# Mutating a minibinder against Salix SEY1

The target is protein SEY1 from Salix.

Target sequence: MLKLVQYDKEAIHFIESIRDDKRKELEKEALQVLYPDYATMLRHLRSSALKYVETRFTEEVMKRKTKAAFEASIDSIIKDTKDKFEKESRDVSISKEWDASATRENLSSEIEKRKYEAEAKFKKFSKKTKLLKGLKQGIGKAGAVVAQAATEAAVGAAVAAGASEILDNSDSTANDLAGETFDNSPN

Starting binder: MSKELLEEFEKASKKVKNAAEVLELMLKFYDKYLDRNGDNPEAQEFFQELLKRVKAWMRRKIKS

This is the structural model for those sequences.
């Protein structure tokens, strides 16, 4: 009788449907259990990205001689950092519904703050370098004895500006308002 | 038996490229467990062991 065969097919289909429903419930449970780990991973990715940016920006402040070269390097670092974050966050996203956009926006904001700080430090470092050059030239015109004194003042501090915001012990254009731009903070 | 399935899952998960594939692989291995052992009280424990390995997989992706 065809009815018995039909009942057997319906029973097999019903059993497969029950297992499919169980699978969907387990998937839902897995997503709930794994979401906190995903959120933690995003925070780690953000932290690593910001550390990389901070390190690289500090290096470029000290390394680059021109504003154009500095800005190009900074923009490249930002792009690389954001691209890496996007790839890594996608790789750990189990669900298409899991959204990294809040962390992405926060990362972008924090990067922009650090870009602004790095640009300010670059200007400050460049200003001290120009002042030192002017001091050496002015001393050369005034005589060798004066050059020795200015050179001593100049040698002590230019590099420390990249580390601590000091030109008062950085090479200075000395005679003037060099003290006023120091940051008065030797640190 | 379940140790063998967990080892197979671990090996297979190394070939997977993204987290969505790891989830699918996890559910596949849970079905393999049920096919071999039936739905019994240890099935939930096996599921939890698979979840632990998925968590480990996610952490390795961050470090690499």
């Amino acid at each position: 009788m065809l009815k018995l065969v039909q009942y057997d097919k319906e029973a097999i289909h019903f059993i497969e449907s029950i297992r499919d429903d169980k699978r969907k419930e387990l998937e839902k449970e897995a997503l709930q259990v794994l979401y906190p780990d995903y959120a933690t991973m995003l925070r780690h990715l953000r932290s690593s990205a910001l550390k990389y940016v901070e390190t690289r920006f500090t290096e470029e402040v000290m390394k680059r001689k021109t504003k154009a070269a500095f800005e190009a390097s900074i923009d490249s670092i930002i792009k690389d950092t954001k691209d890496k974050f996007e790839k890594e966050s996608r790789d750990v996203s189990i669900s298409k519904e899991w959204d990294a956009s809040a962390t992405r926006e926060n990362l972008s904001s924090e990067i922009e703050k650090r870009k602004y700080e790095a640009e300010a430090k670059f200007k400050k470092f460049s200003k001290k370098t120009k002042l030192l050059k002017g001091l050496k030239q002015g001393i050369g015109k005034a005589g060798a004895v004066v050059a020795q004194a200015a050179t001593e003042a100049a040698v002590g501090a230019a590099v420390a500006a990249g580390a601590s915001e000091i030109l008062d012990n950085s090479d200075s254009t000395a005679n003037d308002l060099a003290g006023e731009t120091f940051d008065n903070s030797p640190n | 038996m379940s140790k063998e399935l967990l080892e197979e899952f671990e090996k297979a998960s190394k070939k997977v490229k993204n987290a969505a594939e790891v989830l699918e692989l996890m559910l596949k291995f849970y079905d393999k467990y049920l096919d071999r052992n039936g739905d019994n009280p240890e099935a939930q424990e096996f599921f939890q062991e698979l979840l632990k390995r998925v968590k480990a997989w996610m952490r390795r992706k961050i470090k690499s």

Every structure and binding effect described here is predicted by computation, not measured.

## Trial 1: N18T

Q: The binder's loop residue Asn18 only grazes the target's Asp91. Does N18T favour or disfavour predicted binding?

A: It favours binding in the model and enters the working design. Thr18 rests against Asp91, perhaps because its compact, branched side chain suits this loop. Binder Leu23 aside, several neighbours of the target also sit on the binder's third helix, where contacts shift: Met58 trades target Ile94 for Asp37, and Ile62 gains target His44.

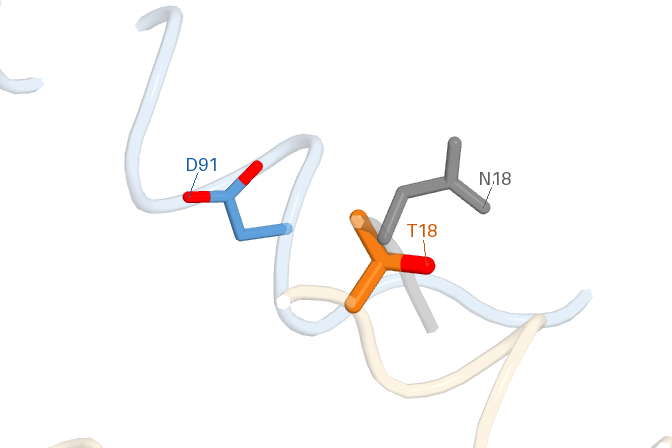
N18T beside target Asp91, with the old side chain gray, the new one orange and the target blue. The close-ups each come from a single predicted structure, whose polar contacts are dashed; the discussion ignores those that don't recur across predictions.

## Trial 2: L27E and R59A

Q: Binder Leu27 lies against target Arg23 and Glu27, while binder Arg59 forms a salt bridge with target Asp37. Do L27E and R59A improve predicted affinity?

A: No, predicted affinity drops sharply, and both are discarded. The new glutamate sits near the target's like-charged Glu27, and Ala59 has no lasting contact. Repulsion, the missing bridge or both could be responsible.

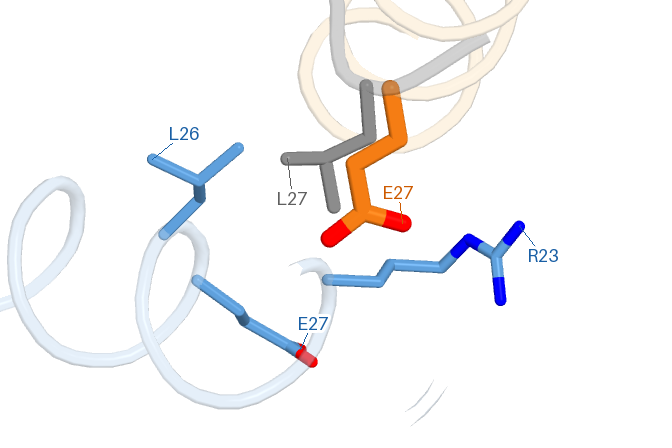
L27E with target Arg23, Leu26 and Glu27.

## Trial 3: K28R and L34M

Q: Binder Lys28 has no stable target contact, and binder Leu34 just brushes target Arg19. Would we regret ordering K28R with L34M?

A: Not really; predicted binding is about unchanged, and neither is kept. Arg28 and Met34 remain as peripheral as their predecessors, which probably explains the indifference.

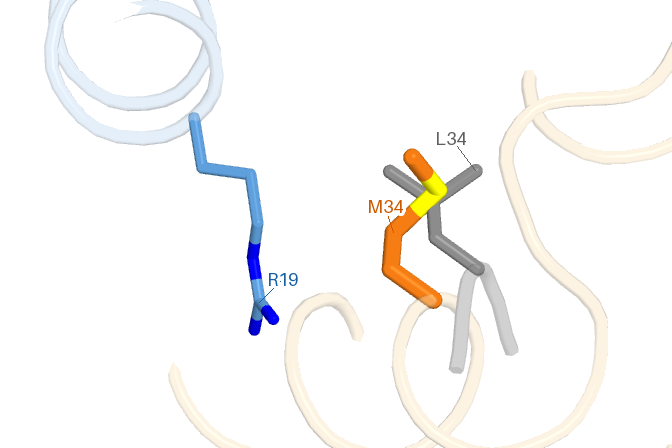
L34M near target Arg19.

## Trial 4: K55I and I62L

Q: Binder Lys55 leans on target Asp37, and binder Ile62 on target Met41 and His44. Is K55I with I62L expected to enhance affinity, reduce it or be neutral?

A: The pair is predicted to reduce it greatly and is dropped. Leu62 keeps the same partners, whereas Ile55 contacts target Leu34 instead of Asp37. Removing a positive charge beside that aspartate is the likelier cost, though this trial cannot separate the two.

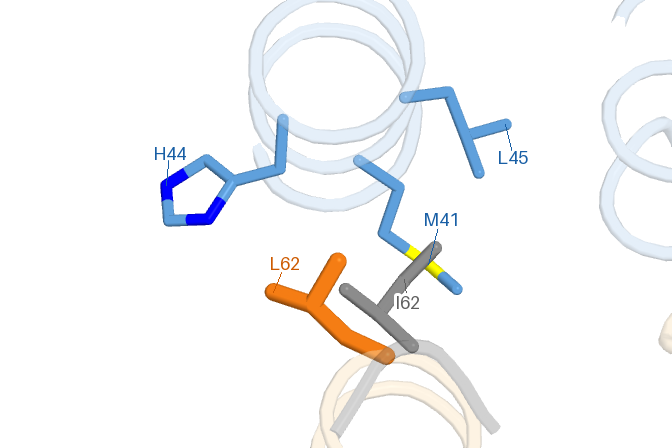
I62L with target Met41, His44 and Leu45.

## Trial 5: L34I and F47L

Q: Binder Leu34 skims target Arg19, and Phe47, in the binder's third helix, covers target Leu26 and Glu29. How do L34I and F47L bear on modelled binding?

A: They strongly disfavour it in the model, so the working design stands. Ile34 has no steady partner, Leu47 scarcely reaches Leu26, and binder Leu51 loses target Val33. Leucine may be too small to replace the ring.

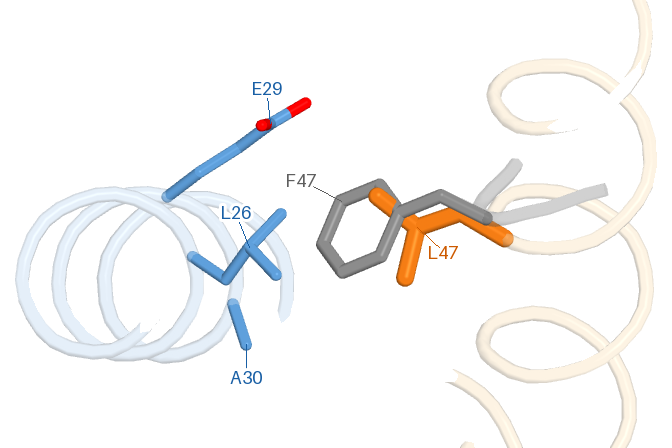
F47L with target Leu26, Glu29 and Ala30.

## Trial 6: A20F and K55Y

Q: Binder Ala20 lightly touches target Ser93 and Ile94, and binder Lys55 rests on target Asp37. Does predicted affinity improve with A20F and K55Y?

A: No, it is predicted to fall steeply, and neither is retained. The binder can no longer be placed reliably, so contacts offer no explanation. Crowding at position 20 and the lost lysine are both plausible causes.

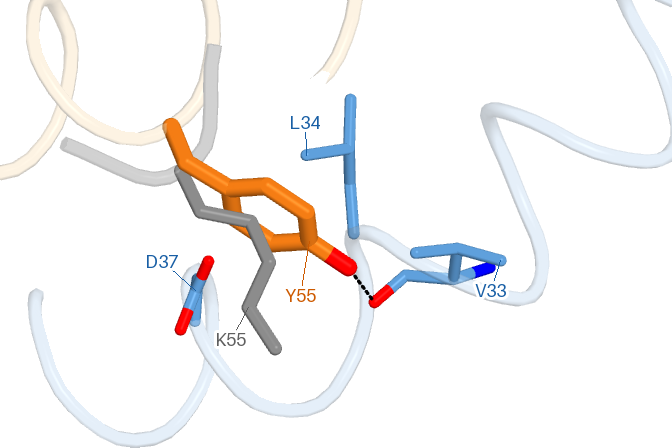
K55Y with target Val33, Leu34 and Asp37.

## Trial 7: L23F and I62L

Q: Leu23, in the binder's second helix, contacts target Glu27 and Ile94, while binder Ile62 meets target Met41 and His44. Are L23F and I62L an order we would regret?

A: No, predicted binding improves, and both join the working design. Phe23 adds target Ala30, Leu31 and Leu34 to its partners, while Leu62 keeps the old ones. Binder Phe47 gains target Ala30, though binder Gln48 loses its hydrogen bond to target Glu29.

The ring plausibly fills a hydrophobic patch, but neither mutation is tested alone. Leu62 being acceptable here also points toward K55I as the trouble in trial 4.

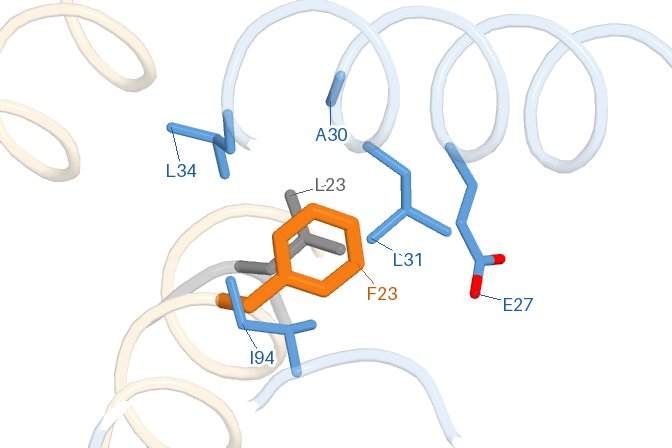
L23F with target Glu27, Ala30, Leu31, Leu34 and Ile94.

## Trial 8: L51I

Q: Binder Leu51 sits on target Ala30, Val33 and Leu34. How would you categorise the predicted effect of L51I on affinity?

A: It is roughly neutral in the prediction, and leucine stays. Ile51 holds Ala30 and Val33 but misses Leu34, apparently preserving enough nonpolar contact.

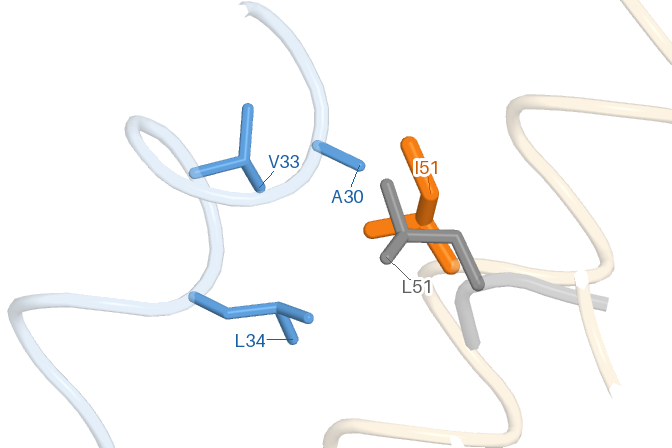
L51I with target Ala30, Val33 and Leu34.

## Trial 9: M1S and M58F

Q: Binder Met1 has no regular target contact, while binder Met58 lies across target Leu34, Asp37, Tyr38 and Met41. Do M1S and M58F favour or disfavour computed binding?

A: They favour computed binding, and both are carried forward. Ser1 also lacks a partner, making Phe58 the likelier contributor. Its ring meets Leu34, Asp37 and Ile94, perhaps usefully linking the target's helix and loop. The gain comes although binder Arg59 loses its bridge to Asp37, so that bridge seems dispensable.

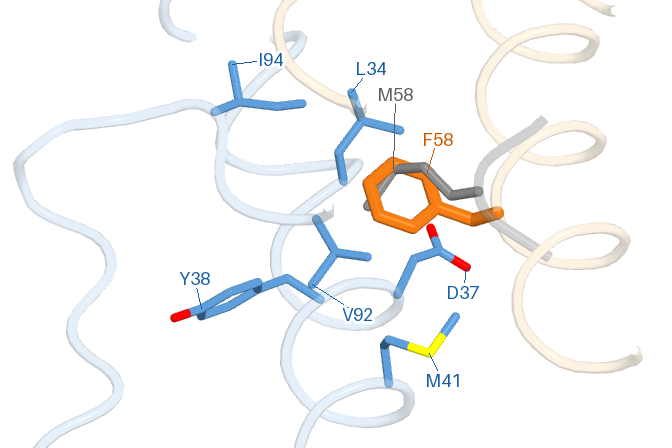
M58F with target Leu34, Asp37, Tyr38, Met41, Val92 and Ile94.

## Trial 10: Q44S and K61M

Q: Binder Gln44 grazes target Leu26, and binder Lys61 lies against target Met41. Can you tell me whether Q44S with K61M raises predicted affinity?

A: No, predicted affinity is about steady, and the pair is set aside. Ser44 has no persistent contact and Met61 hardly touches Met41, suggesting that the original contacts contribute little.

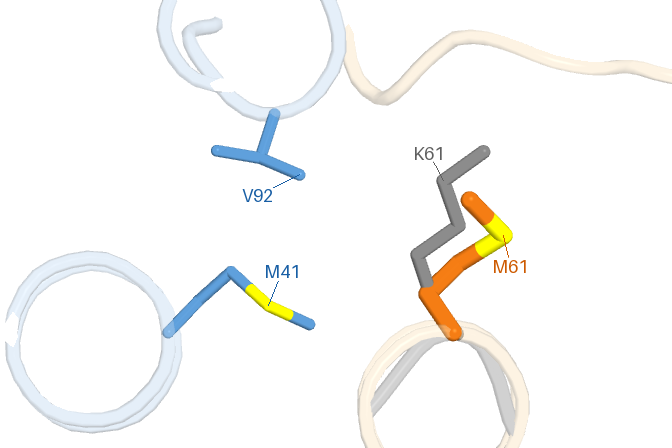
K61M with target Met41 and Val92.

## Trial 11: L51M

Q: Binder Leu51 still covers target Ala30, Val33 and Leu34. Would ordering L51M be cause for regret?

A: Not really; modelled binding hardly moves, and leucine remains. Met51 reaches the same residues. Taken with L51I, this suggests that the patch accepts medium hydrophobic side chains of various shapes.

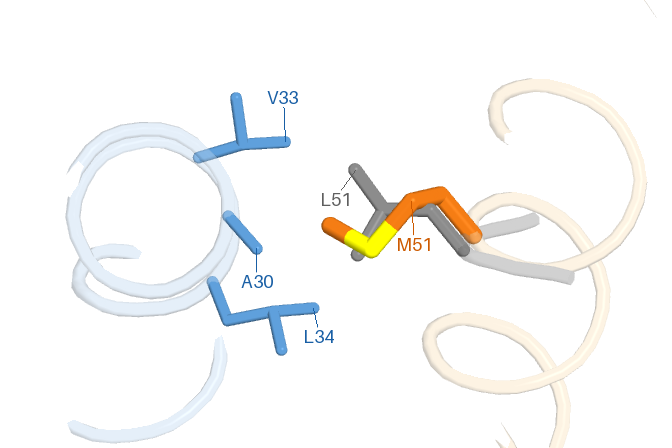
L51M with target Ala30, Val33 and Leu34.

## Trial 12: F23Y and D39E

Q: Binder Phe23 contacts target Glu27, Ala30, Leu31, Leu34 and Ile94, and the binder's loop residue Asp39 forms a salt bridge with target Lys22. Is F23Y with D39E predicted to enhance affinity, reduce it or be neutral?

A: The prediction is essentially neutral, so neither is adopted. Tyr23 hydrogen-bonds to Glu27 and retains Leu31, Leu34 and Ile94, while Glu39 only brushes Lys22. Gains and losses may cancel, or each may be small.

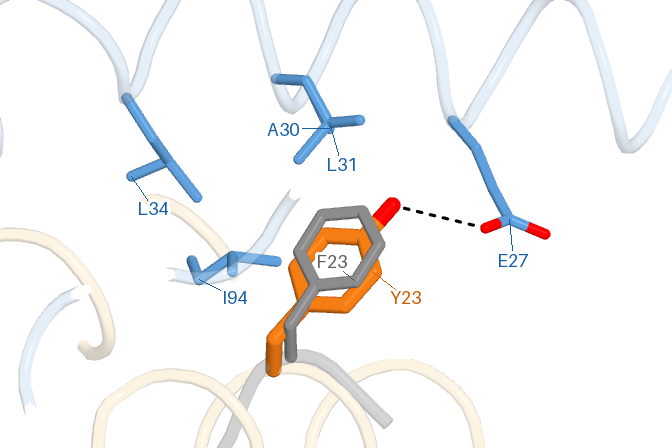
F23Y with target Glu27, Ala30, Leu31, Leu34 and Ile94.

## Trial 13: K17R and A19K

Q: Binder Lys17 skims target Asp91. Binder Ala19 makes a backbone-to-backbone hydrogen bond with Asp91 and nestles against target Val92 and Ile94. What do K17R and A19K do to predicted binding?

A: They heavily disfavour predicted binding and are rejected. Arg17 loses contact, and Lys19 gives up the hydrogen bond, only grazing target Met41, Val92 and Ile94. Binder Thr18, Lys55 and Leu62 also lose interactions, which new contacts with target Arg19 fail to offset. A long lysine probably cannot fit where alanine lets the backbones meet.

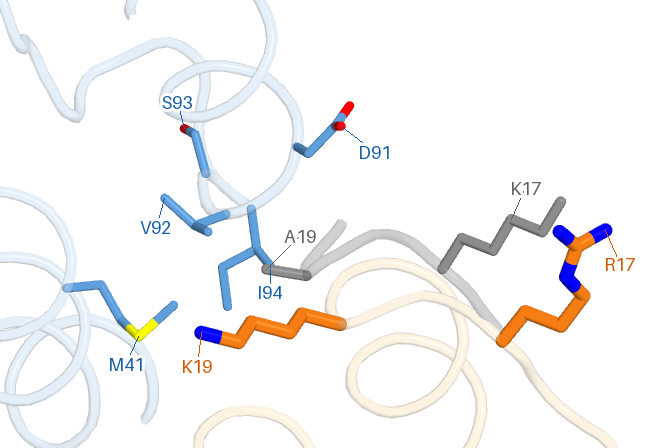
A19K and K17R with target Met41, Asp91, Val92, Ser93 and Ile94.

## Trial 14: L27I and F58W

Q: Binder Leu27 touches target Glu27, and binder Phe58 touches target Leu34, Asp37 and Ile94. Do L27I and F58W improve modelled affinity?

A: No, modelled affinity drops, and the working design is unchanged. Ile27 adds target Arg23, and Trp58 gains target Tyr38, Met41 and Trp98 while leaving Leu34. Broader contact need not mean better fit: the larger ring may sit awkwardly, or the branched isoleucine may suit its helix less well.

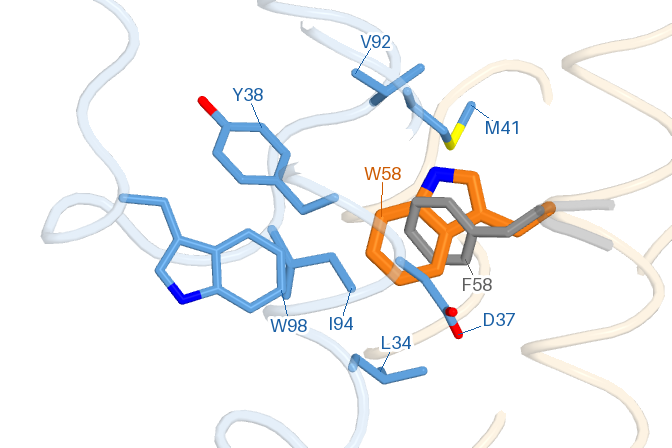
F58W with target Leu34, Asp37, Tyr38, Met41, Val92, Ile94 and Trp98.

## Trial 15: F47W

Q: Binder Phe47 now rests on target Leu26 and Ala30. Is F47W something we would regret ordering?

A: Not really; computed binding stays much the same, and phenylalanine is kept. Trp47 holds Leu26 but not Ala30, so covering Leu26 with a ring may be what counts.

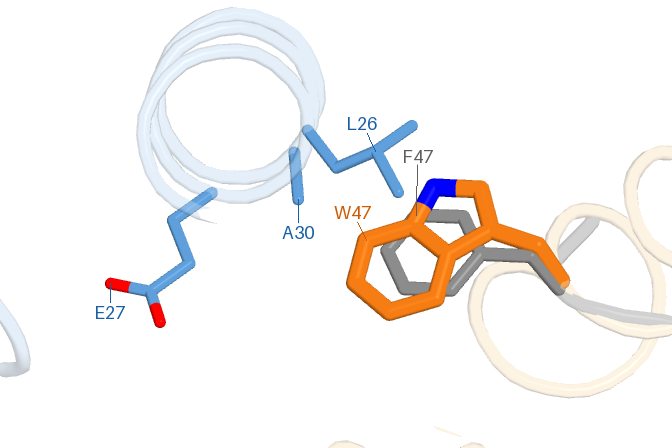
F47W with target Leu26, Glu27 and Ala30.

## Trial 16: F58E and L62F

Q: Binder Phe58 lies on target Leu34, Asp37 and Ile94, and binder Leu62 on target Met41 and His44. In which category does the predicted effect of F58E with L62F belong: enhancing, reducing or neutral?

A: It is about neutral in the model, and neither is taken up. Glu58 puts its negative charge near Asp37, while Phe62 contacts target Met41, Asp91 and Val92. The new ring might compensate for the lost one, but the contacts do not settle this.

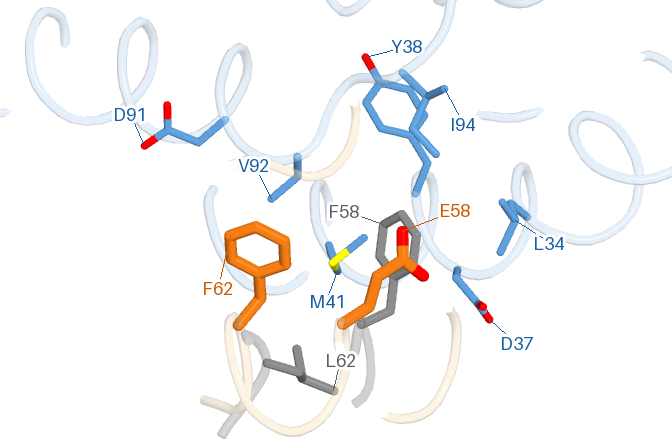
F58E and L62F with target Leu34, Asp37, Tyr38, Met41, Asp91, Val92 and Ile94.

## What this target wants from a binder

The best design comes from trial 9 and carries M1S, N18T, L23F, M58F and I62L. It is predicted to bind far better than the start, with a confidently modelled interface.

Final binder: SSKELLEEFEKASKKVKTAAEVFELMLKFYDKYLDRNGDNPEAQEFFQELLKRVKAWFRRKLKS

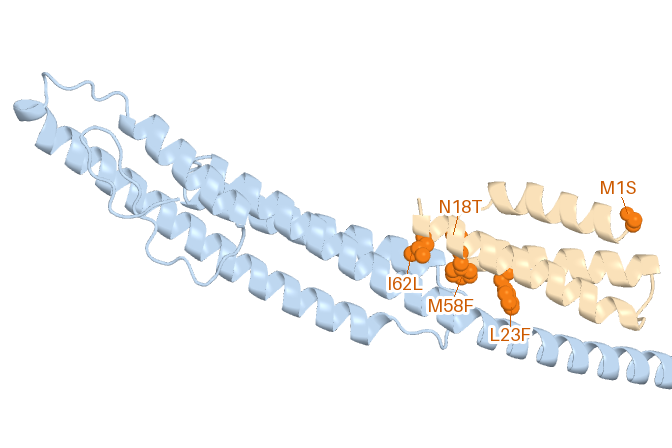
The final complex, with the target pale blue, the binder pale orange and side chains that differ from the start as orange spheres.

The predictions favour hydrophobic cover along the target helix from Leu26 to Met41 and on loop residue Ile94. On the binder, that means phenylalanine or tyrosine at 23, an aromatic ring at 47, a medium hydrophobic side chain at 51 and leucine at 62. Phenylalanine is the preferred choice at 58, although trial 16 shows it is not indispensable.

Against the target's Asp91 to Ile94 stretch, they favour binder Thr18 and a small Ala19 that permits the backbone hydrogen bond. They also favour keeping binder Lys55 opposite target Asp37. Binder Asp31 and Asp39 supply further salt bridges to target Arg23 and Lys22.

The changes to avoid, each implicated only as part of a pair, are bulk at binder positions 19 or 20, an acid at 27, a smaller side chain at 47, loss of the lysine at 55 and, less clearly, tryptophan at 58.